Nanobody substitutions against a 6-carboxy-5,6,7,8-tetrahydropterin synthase

The starting design was a 116-residue nanobody that sat against the 6-carboxy-5,6,7,8-tetrahydropterin synthase of Spirochaetaceae, using all three CDRs and some framework. Every structure and every gain or loss in binding described here was a computational prediction, with no measurement to confirm it.

Target sequence: MINSASEVYMYFLKVESEFSAALYLSNCDDSYKGMHGHDFDVIVTLYSKELKDGMVYDYTQIKSSLNELAQSLDLVLLNDKPPFSELNPTVESIAKYFYDNLIEELEDLPIYEVEVIQTKGLSASFRPNV

Starting nanobody: EVQLVESGGGLVQAGGSLRLSCAASGSISSRYTMGWYRQAPGKQRVVVASIQSDGTTNYSNSVKGRFTISRDNAKNTVYLQMNSLKPEDTAVYYCWLFFGRKSFYWGQGTQVTVSS

Computed backbone of the complex, before any changes:
């Protein structure tokens, strides 16, 4: 066999967007209690063993949905927007927020990972259990 | 660089009204969010109200129905109309402005004192 009997290939598609928002964190160290502004990059990674029309997922659909969601947070005080009125808007919780909203909006969206990058090298990822 | 100048603070009796103003000057984006936070004696700073470029407003629960935030985009000025003032509203009120990561600014504050 040219391939091993168990060799499996997986395709990955990354789409990115960005937004800038203000936030504060409650019940945290003093350096995070004040209100600050941050630029965020959001990277959604999709995956599939099979392609449909040569793609992991329709590029226009996922890119448009991601950009619209990111834009809804742009120049917002995140603490005013649910669920962040009750949860600290951390890079971890923002990643989950993007996952939850994208999965709710788009059918059969094969998310491997949502990564949120705060400027200066702070990032977190959310990976659903598969 | 952005500068924020608050005005309109003062002494008022409970049940009275005040109108705060905050004028922004300098290099400001065409899209920005402005708002107010306050710090009462011996307490932490808390958000009061905000207004986005599209006019969307948000208020803390303690001021809803009593305070109204508004903006004049031509003057880069935000206003806070404070009605039905209570002694618990006594604080230094700070204006803030945000249009990106390193573009978050606040003013020197204006004192509001509400006597019983």
């Amino acid at each position: 066999m040219i391939n091993s009997a168990s060799e499996v290939y997986m395709y990955f598609l990354k789409v990115e967007s960005e937004f800038s928002a203000a936030l504060y964190l409650s019940n945290c160290d003093d350096s995070y209690k004040g209100m600050h502004g941050h630029d965020f990059d959001v990277i959604v990674t999709l995956y599939s063993k099979e392609l449909k029309d040569g793609m992991v997922y329709d590029y226009t659909q996922i890119k448009s949905s991601l950009n619209e969601l990111a834009q809804s947070l742009d120049l917002v005080l995140l603490n005013d927007k649910p669920p962040f009125s009750e949860l600290n808007p951390t890079v971890e919780s923002i990643a989950k927020y993007f996952y939850d909203n994208l999965i709710e909006e788009l059918e059969d969206l094969p998310i491997y990972e949502v990564e949120v990058i705060q400027t200066k090298g702070l990032s977190a990822s959310f990976r659903p259990n598969v | 660089e952005v500068q924020l100048v608050e005005s309109g603070g003062g002494l008022v009796q409970a049940g009275g009204s005040l109108r705060l103003s905050c004028a922004a000057s300098g290099s400001i984006s065409s899209r920005y969010t402005m708002g107010w936070y306050r710090q009462a004696p011996g307490k932490q700073r808390v958000v009061v109200a905000s207004i986005q470029s599209d006019g969307t407003t948000n208020y803390s629960n303690s001021v809803k129905g009593r305070f109204t935030i508004s903006r004049d985009n031509a003057k880069n000025t935000v206003y806070l109309q404070m009605n039905s003032l209570k002694p618990e509203d006594t604080a230094v009120y700070y204006c803030w402005l945000f249009f990106g990561r390193k573009s978050f600014y606040w003013g020197q504050g204006t004192q509001v004192t509400v006597s019983s």

Residues are numbered sequentially along each chain, without an antibody numbering scheme. In CDR1, Arg31 formed a salt bridge with target Asp74 and leaned on target Leu75, whose backbone accepted a hydrogen bond from Thr33. Framework Val47 rested against target Tyr24 and Leu77, while Ser50 and Asn58 of CDR2 met target Asp80. CDR3 brought Trp96, Phe98, Arg101 and Phe104 to a surface that included the target's strand residues 20 to 22 and 36 to 39, along with its Met35. Each candidate was made from the best design so far, called the parent, and compared with it.

Candidate 1. The substitution was Phe104 to Asp, in CDR3, where the phenyl ring had rested on target Ala22 and Met35. This candidate came out far behind in the prediction. The modelled nanobody had no reliable placement, so there were no new contacts to read. A short, charged side chain probably could not cover these nonpolar residues, and shedding its water beside them would have been costly.

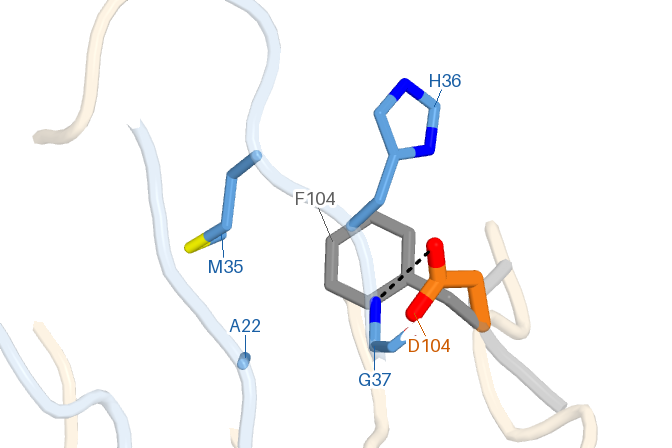
Phe104 to Asp near target Ala22, Met35, His36 and Gly37, with the old side chain in gray, the new one in orange and target residues in blue. The close-ups each come from a single predicted structure, whose polar contacts are dashed; the text follows the consensus of the predictions, so the two can differ.

Candidate 2. Phe98 to Ala changed a CDR3 residue that lay against target Ser20, Ala21, Ala22, Gly37 and Leu75. The prediction put it far behind the parent, again with no dependable binding position. Small target residues like these leave a ring room to approach the backbone closely, and a lone methyl group presumably left most of that space empty.

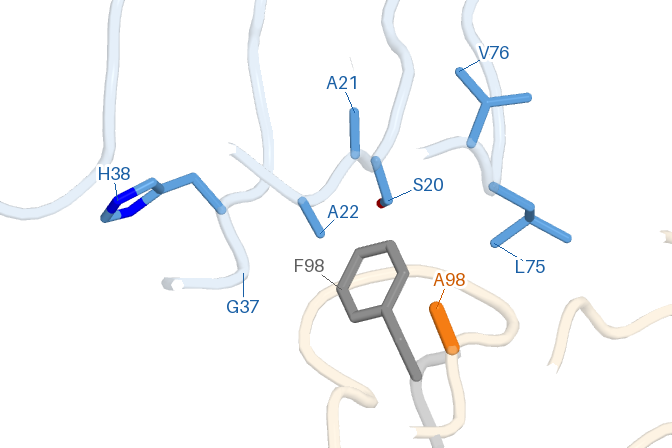
Phe98 to Ala, shown with target Ser20, Ala21, Ala22, Gly37 and Leu75.

Candidate 3. Next came Arg101 to Gly, also in CDR3. The arginine had run along target Gly37, His38, Asp39, Thr119 and Lys120, hydrogen bonding to Thr119 and, through its backbone, to Asp39. Its positive charge sat close to that of Lys120. The candidate came out ahead in the prediction and became the parent. Gly101 kept the bond to Asp39 and added a backbone-to-backbone hydrogen bond with target His38, and the nanobody's Tyr37 gained contact with target Met35. Relief of the charge repulsion, along with a backbone freer to settle against the strand, may have outweighed the lost side-chain contacts.

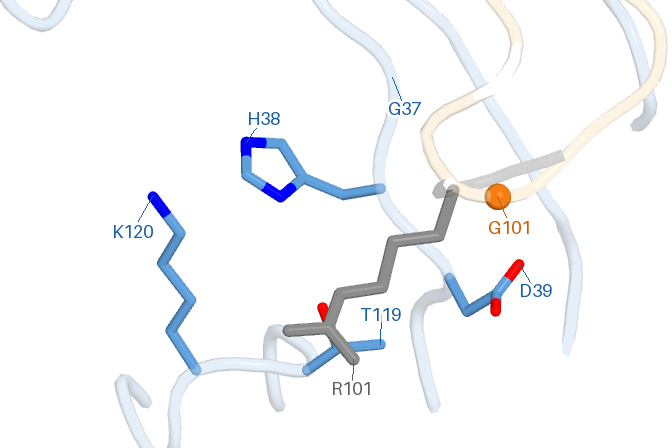
Arg101 to Gly beside target Gly37, His38, Asp39, Thr119 and Lys120.

Candidate 4. This one combined Tyr32 to Trp in CDR1 with Phe98 to Leu and Lys102 to Val in CDR3. Tyr32 had only grazed target Leu75 and Lys102 had only grazed target Gly37, while Phe98 occupied its patch between those residues and target Ser20 to Ala22. The combination fell far behind in the prediction, and its position on the target was uncertain. Phe98 had the most contact to lose, making it the natural suspect, but this candidate alone could not separate the substitutions.

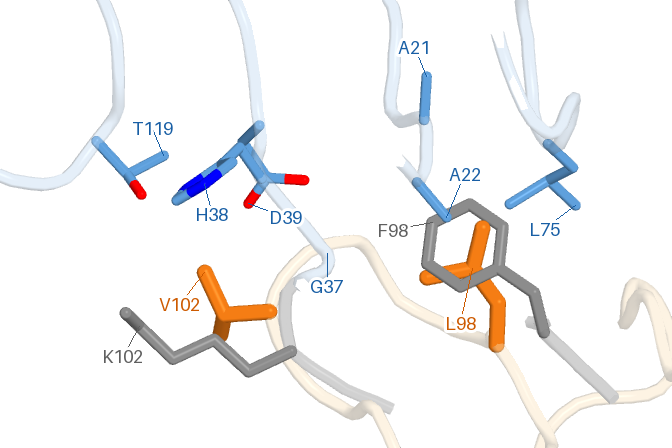
Phe98 to Leu and Lys102 to Val, with target Ala21, Ala22, Gly37, His38, Asp39 and Leu75.

Candidate 5. Phe104 to Gln replaced a ring that, in the current parent, touched target Ala22, Met35 and His36. In the prediction it came out behind. Gln104 lay against target His36 and Gly37 and hydrogen bonded to the Gly37 backbone, but it had left Ala22 and Met35. Elsewhere, the nanobody's Val47 reached target Met35, and Trp96 gained target Ala22 while losing Leu77. The new hydrogen bond apparently did not repay the loss of nonpolar cover at position 104, which fitted the result with Asp.

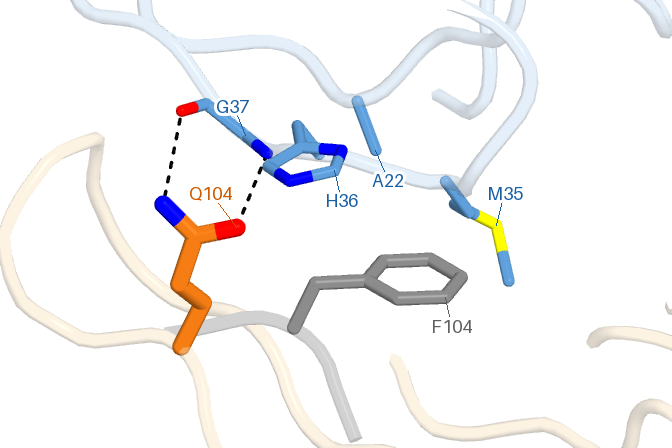
Phe104 to Gln among target Ala22, Met35, His36 and Gly37.

Candidate 6. Here Phe98 to Leu was made alone, at the ring that spanned target Ser20, Ala21, Ala22, Gly37 and Leu75. It finished far behind in the prediction. Leu98 still reached Ser20, Ala21 and Leu75, but no longer Ala22 or Gly37. Being hydrophobic was evidently not enough, and the shorter, branched side chain seemed unable to cover the area that a flat ring did. This substitution could by itself have accounted for the result of candidate 4.

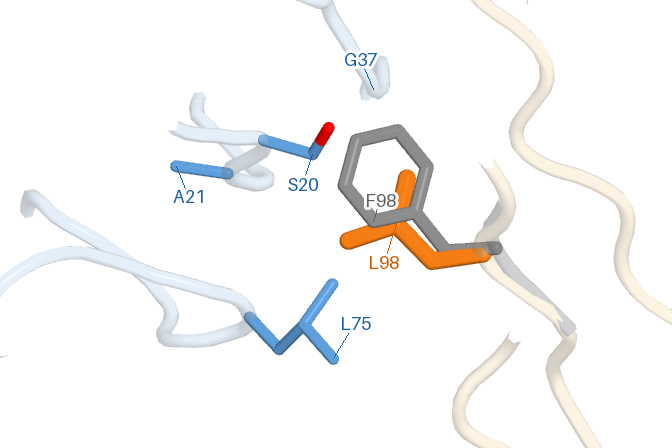
Phe98 to Leu with target Ser20, Ala21, Gly37 and Leu75, the old binder laid onto the new pose.

Candidate 7. The substitutions were Asn58 to Arg in CDR2, plus Phe98 to Thr and Lys102 to His in CDR3. Asn58 had rested against target Asp80, Phe98 had covered the patch around target Ala21, and Lys102 had brushed target Gly37. The prediction left this candidate far behind, without a trustworthy docking position. A small, polar threonine was probably a poor stand-in for the ring. With that change present, nothing could be concluded about whether Arg58 suited the nearby aspartate.

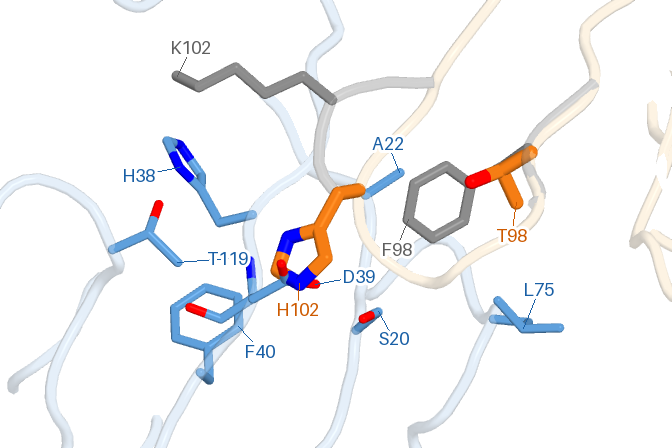
Phe98 to Thr and Lys102 to His, with the variant laid onto the earlier design's pose near target Ser20, Ala22, His38, Asp39 and Leu75.

Candidate 8. Ser50 to Thr altered a CDR2 residue that hydrogen bonded to target Asp80. It came out ahead in the prediction and was carried forward as the parent. Thr50 kept that bond and also touched target Leu77, although the nanobody's Trp96 lost its own contact with that leucine. Threonine retains the hydroxyl and adds a methyl group, which plausibly suited a spot where an acidic side chain lay next to a nonpolar one.

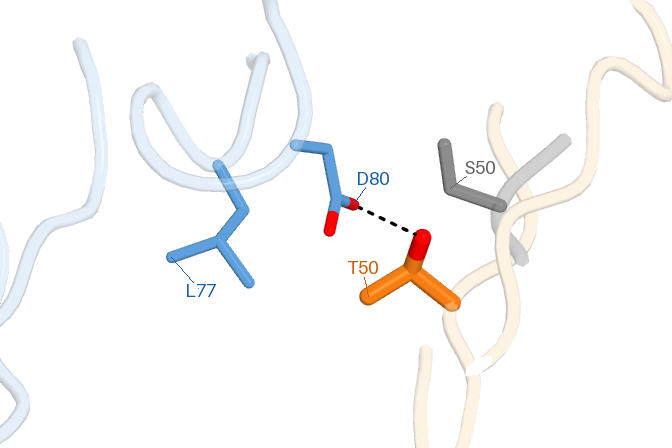
Ser50 to Thr next to target Leu77 and Asp80.

Candidate 9. Arg31 to Trp in CDR1 was combined with Gly100 to Tyr and Gly101 to Tyr in CDR3. Arg31 had paired with target Asp74 and leaned on Leu75. Gly100 had only skimmed target Ser20, Asp39 and Leu75, and the Gly101 backbone had hydrogen bonded to Asp39. This set landed far behind in the prediction, and the model gave it no settled orientation. Losing the salt bridge could have been responsible, as could forcing large rings into a loop that ran close to the target. The two explanations could not be told apart.

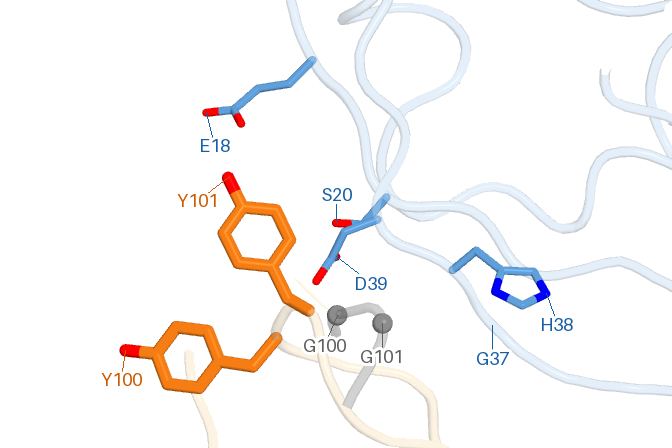
Gly100 to Tyr and Gly101 to Tyr, with the variant laid onto the earlier design's pose near target Glu18, Ser20, Gly37, His38 and Asp39.

Candidate 10. Tyr32 to Ala, Phe98 to Leu and Gly100 to Ser were made together. Tyr32 had been in slight contact with target Leu75, and Gly100 with target Ser20, Asp39 and Leu75, while Phe98 lay across its usual patch. The result was far behind the parent in the prediction. Ala32 had no consistent contact, Ser100 kept the glycine's faint ones, and the nanobody's Phe104 gained target Gly37. Leu98 touched target Ala21, Ala22 and Leu75 but missed Ser20 and Gly37. As in candidate 6, leucine covered only part of the patch, which was the likeliest cause.

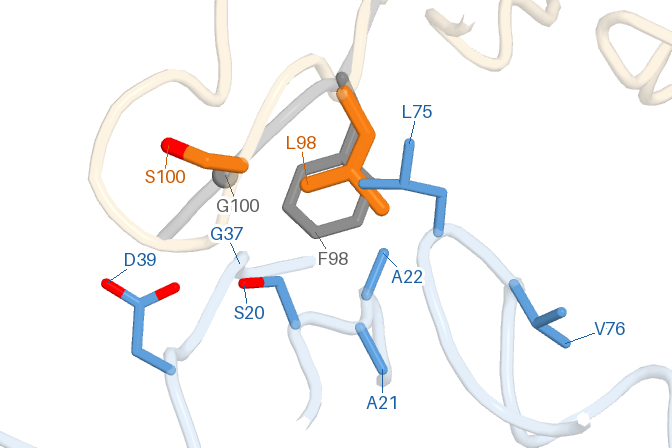
Phe98 to Leu and Gly100 to Ser, with target Ser20, Ala21, Ala22, Gly37, Asp39 and Leu75.

Candidate 11. This candidate carried Asn58 to Ile in CDR2, with Phe99 to Leu and Phe104 to Met in CDR3. Asn58 had sat against target Asp80, Phe99 had just reached target Leu75, and Phe104 had rested on target Ala22 and Met35. The prediction placed it ahead, and all three substitutions passed into the new parent. Ile58 stayed against Asp80, Leu99 still grazed Leu75, and Met104 kept Met35 while giving up Ala22. Trp96 regained target Leu77, and the Gly101 backbone picked up hydrogen bonds to target Ser20 and the His38 backbone. CDR3 may have seated itself better, though no single substitution could be credited. Unlike Asp or Gln, methionine preserved a nonpolar contact with Met35.

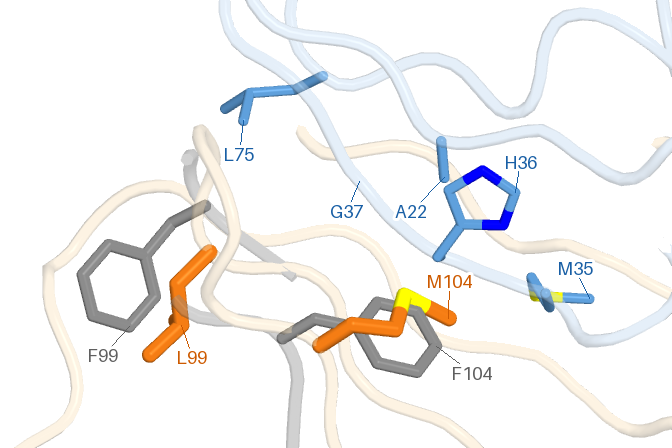
Phe104 to Met and Phe99 to Leu, with target Ala22, Met35, His36, Gly37 and Leu75.

Candidate 12. Thr33 to Asn in CDR1 and Ser53 to Arg in CDR2 accompanied Phe98 to Leu in CDR3. Thr33 had hydrogen bonded to the backbone of target Leu75, Ser53 had lightly touched that residue, and Phe98 had bridged from it to target Ser20, Ala21, Ala22 and Gly37. The candidate came out far behind in the prediction and could not be placed reliably. Leu98 had already caused a large drop alone, so the result said little about the other two substitutions.

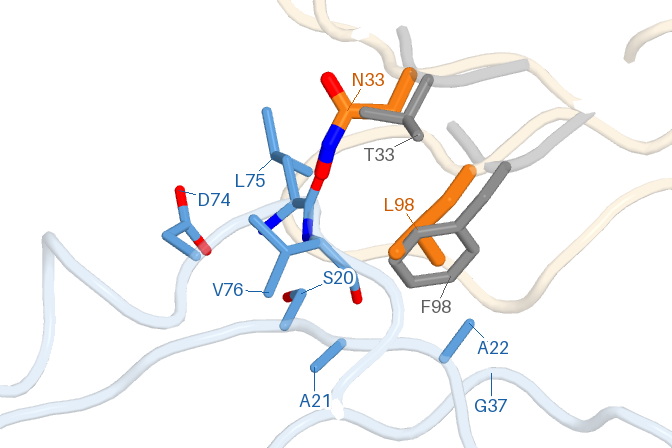
Phe98 to Leu and Thr33 to Asn, with target Ser20, Ala21, Ala22, Gly37, Asp74 and Leu75.

Candidate 13. Ile58 to Tyr changed the CDR2 side chain lying against target Asp80. It came out about level in the prediction, so the parent kept Ile58. The tyrosine maintained the Asp80 contact and extended to target Lys81. That extra reach brought no clear benefit, perhaps because touching a flexible, charged side chain buries little nonpolar surface.

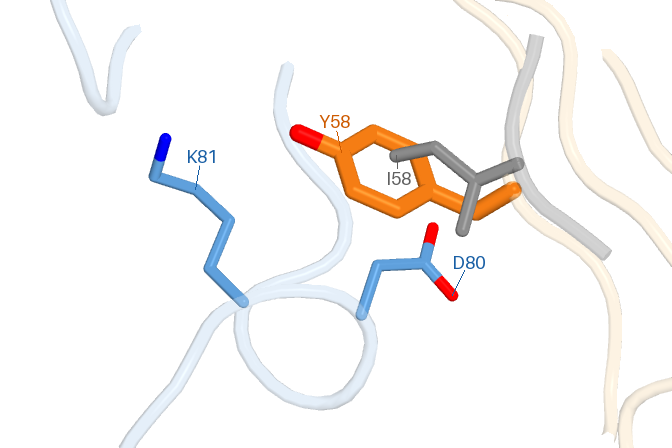
Ile58 to Tyr beside target Asp80 and Lys81.

Candidate 14. Ser53 to Arg was made by itself, at a CDR2 position that had only marginal contact with target Leu75. The prediction had it behind the parent. Arg53 lay against Leu75 and hydrogen bonded to the backbones of target Gln71 and Asp74, so the contacts did not explain the loss. One possibility was that restraining and partly desolvating a long, charged side chain cost more than those bonds returned.

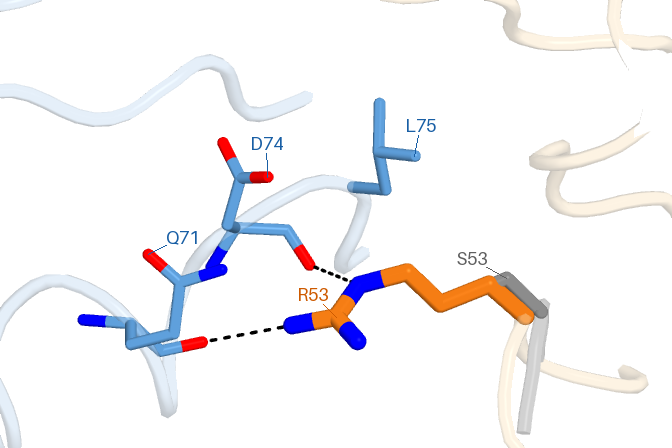
Ser53 to Arg near target Gln71, Asp74 and Leu75.

Candidate 15. Ser103 to Asn changed a CDR3 residue that had no persistent contact with the target. Candidate and parent were roughly even in the prediction, and Ser103 stayed. Asn103 made no lasting contact either, so exchanging one small polar side chain for another probably left the interface much as it was.

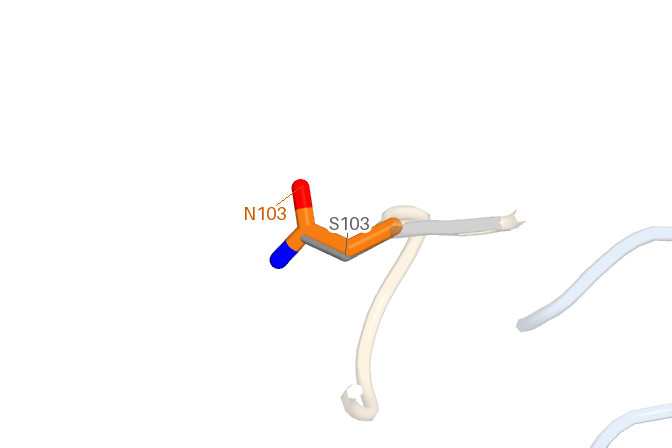
Ser103 to Asn, with no target residue close enough to be drawn.

The best design overall was candidate 11, which carried Ser50 to Thr, Asn58 to Ile, Phe99 to Leu, Arg101 to Gly and Phe104 to Met. It came out far ahead of the starting design in the prediction, with a confidently modelled interface.

Final nanobody: EVQLVESGGGLVQAGGSLRLSCAASGSISSRYTMGWYRQAPGKQRVVVATIQSDGTTIYSNSVKGRFTISRDNAKNTVYLQMNSLKPEDTAVYYCWLFLGGKSMYWGQGTQVTVSS

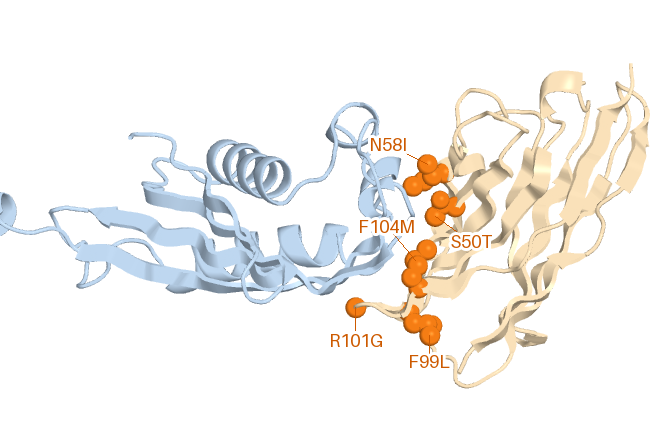
The whole final complex, with the target in pale blue, the nanobody in pale orange and the side chains that differ from the start as orange spheres.

Taken together, the predictions favored an interface built around the nanobody's Phe98, with its flat ring across target Ser20, Ala21, Ala22, Gly37 and Leu75. They favored glycine over arginine at 101, with the backbone hydrogen bonded to target Ser20, His38 and Asp39. Position 104 did best with a nonpolar side chain on target Met35, either Phe or Met. At 50, threonine was preferred to serine as the hydrogen-bond partner for target Asp80, while Ile and Tyr served about equally at 58.

The final model also retained Arg31 at target Asp74, Thr33 at the target Leu75 backbone, Val47 at target Tyr24 and Leu77, and Trp96 at target Met35 and Leu77, though none of these was tested alone. The predictions argued against smaller side chains at 98, Asp or Gln at 104, and arginine at 53 or 101. Bulky rings at 100 and 101 were suspect, but were tried only in combination. New side-chain hydrogen bonds did not ensure better predicted binding, which appeared to depend more on keeping the nonpolar patches covered and the CDR3 backbone close to the target.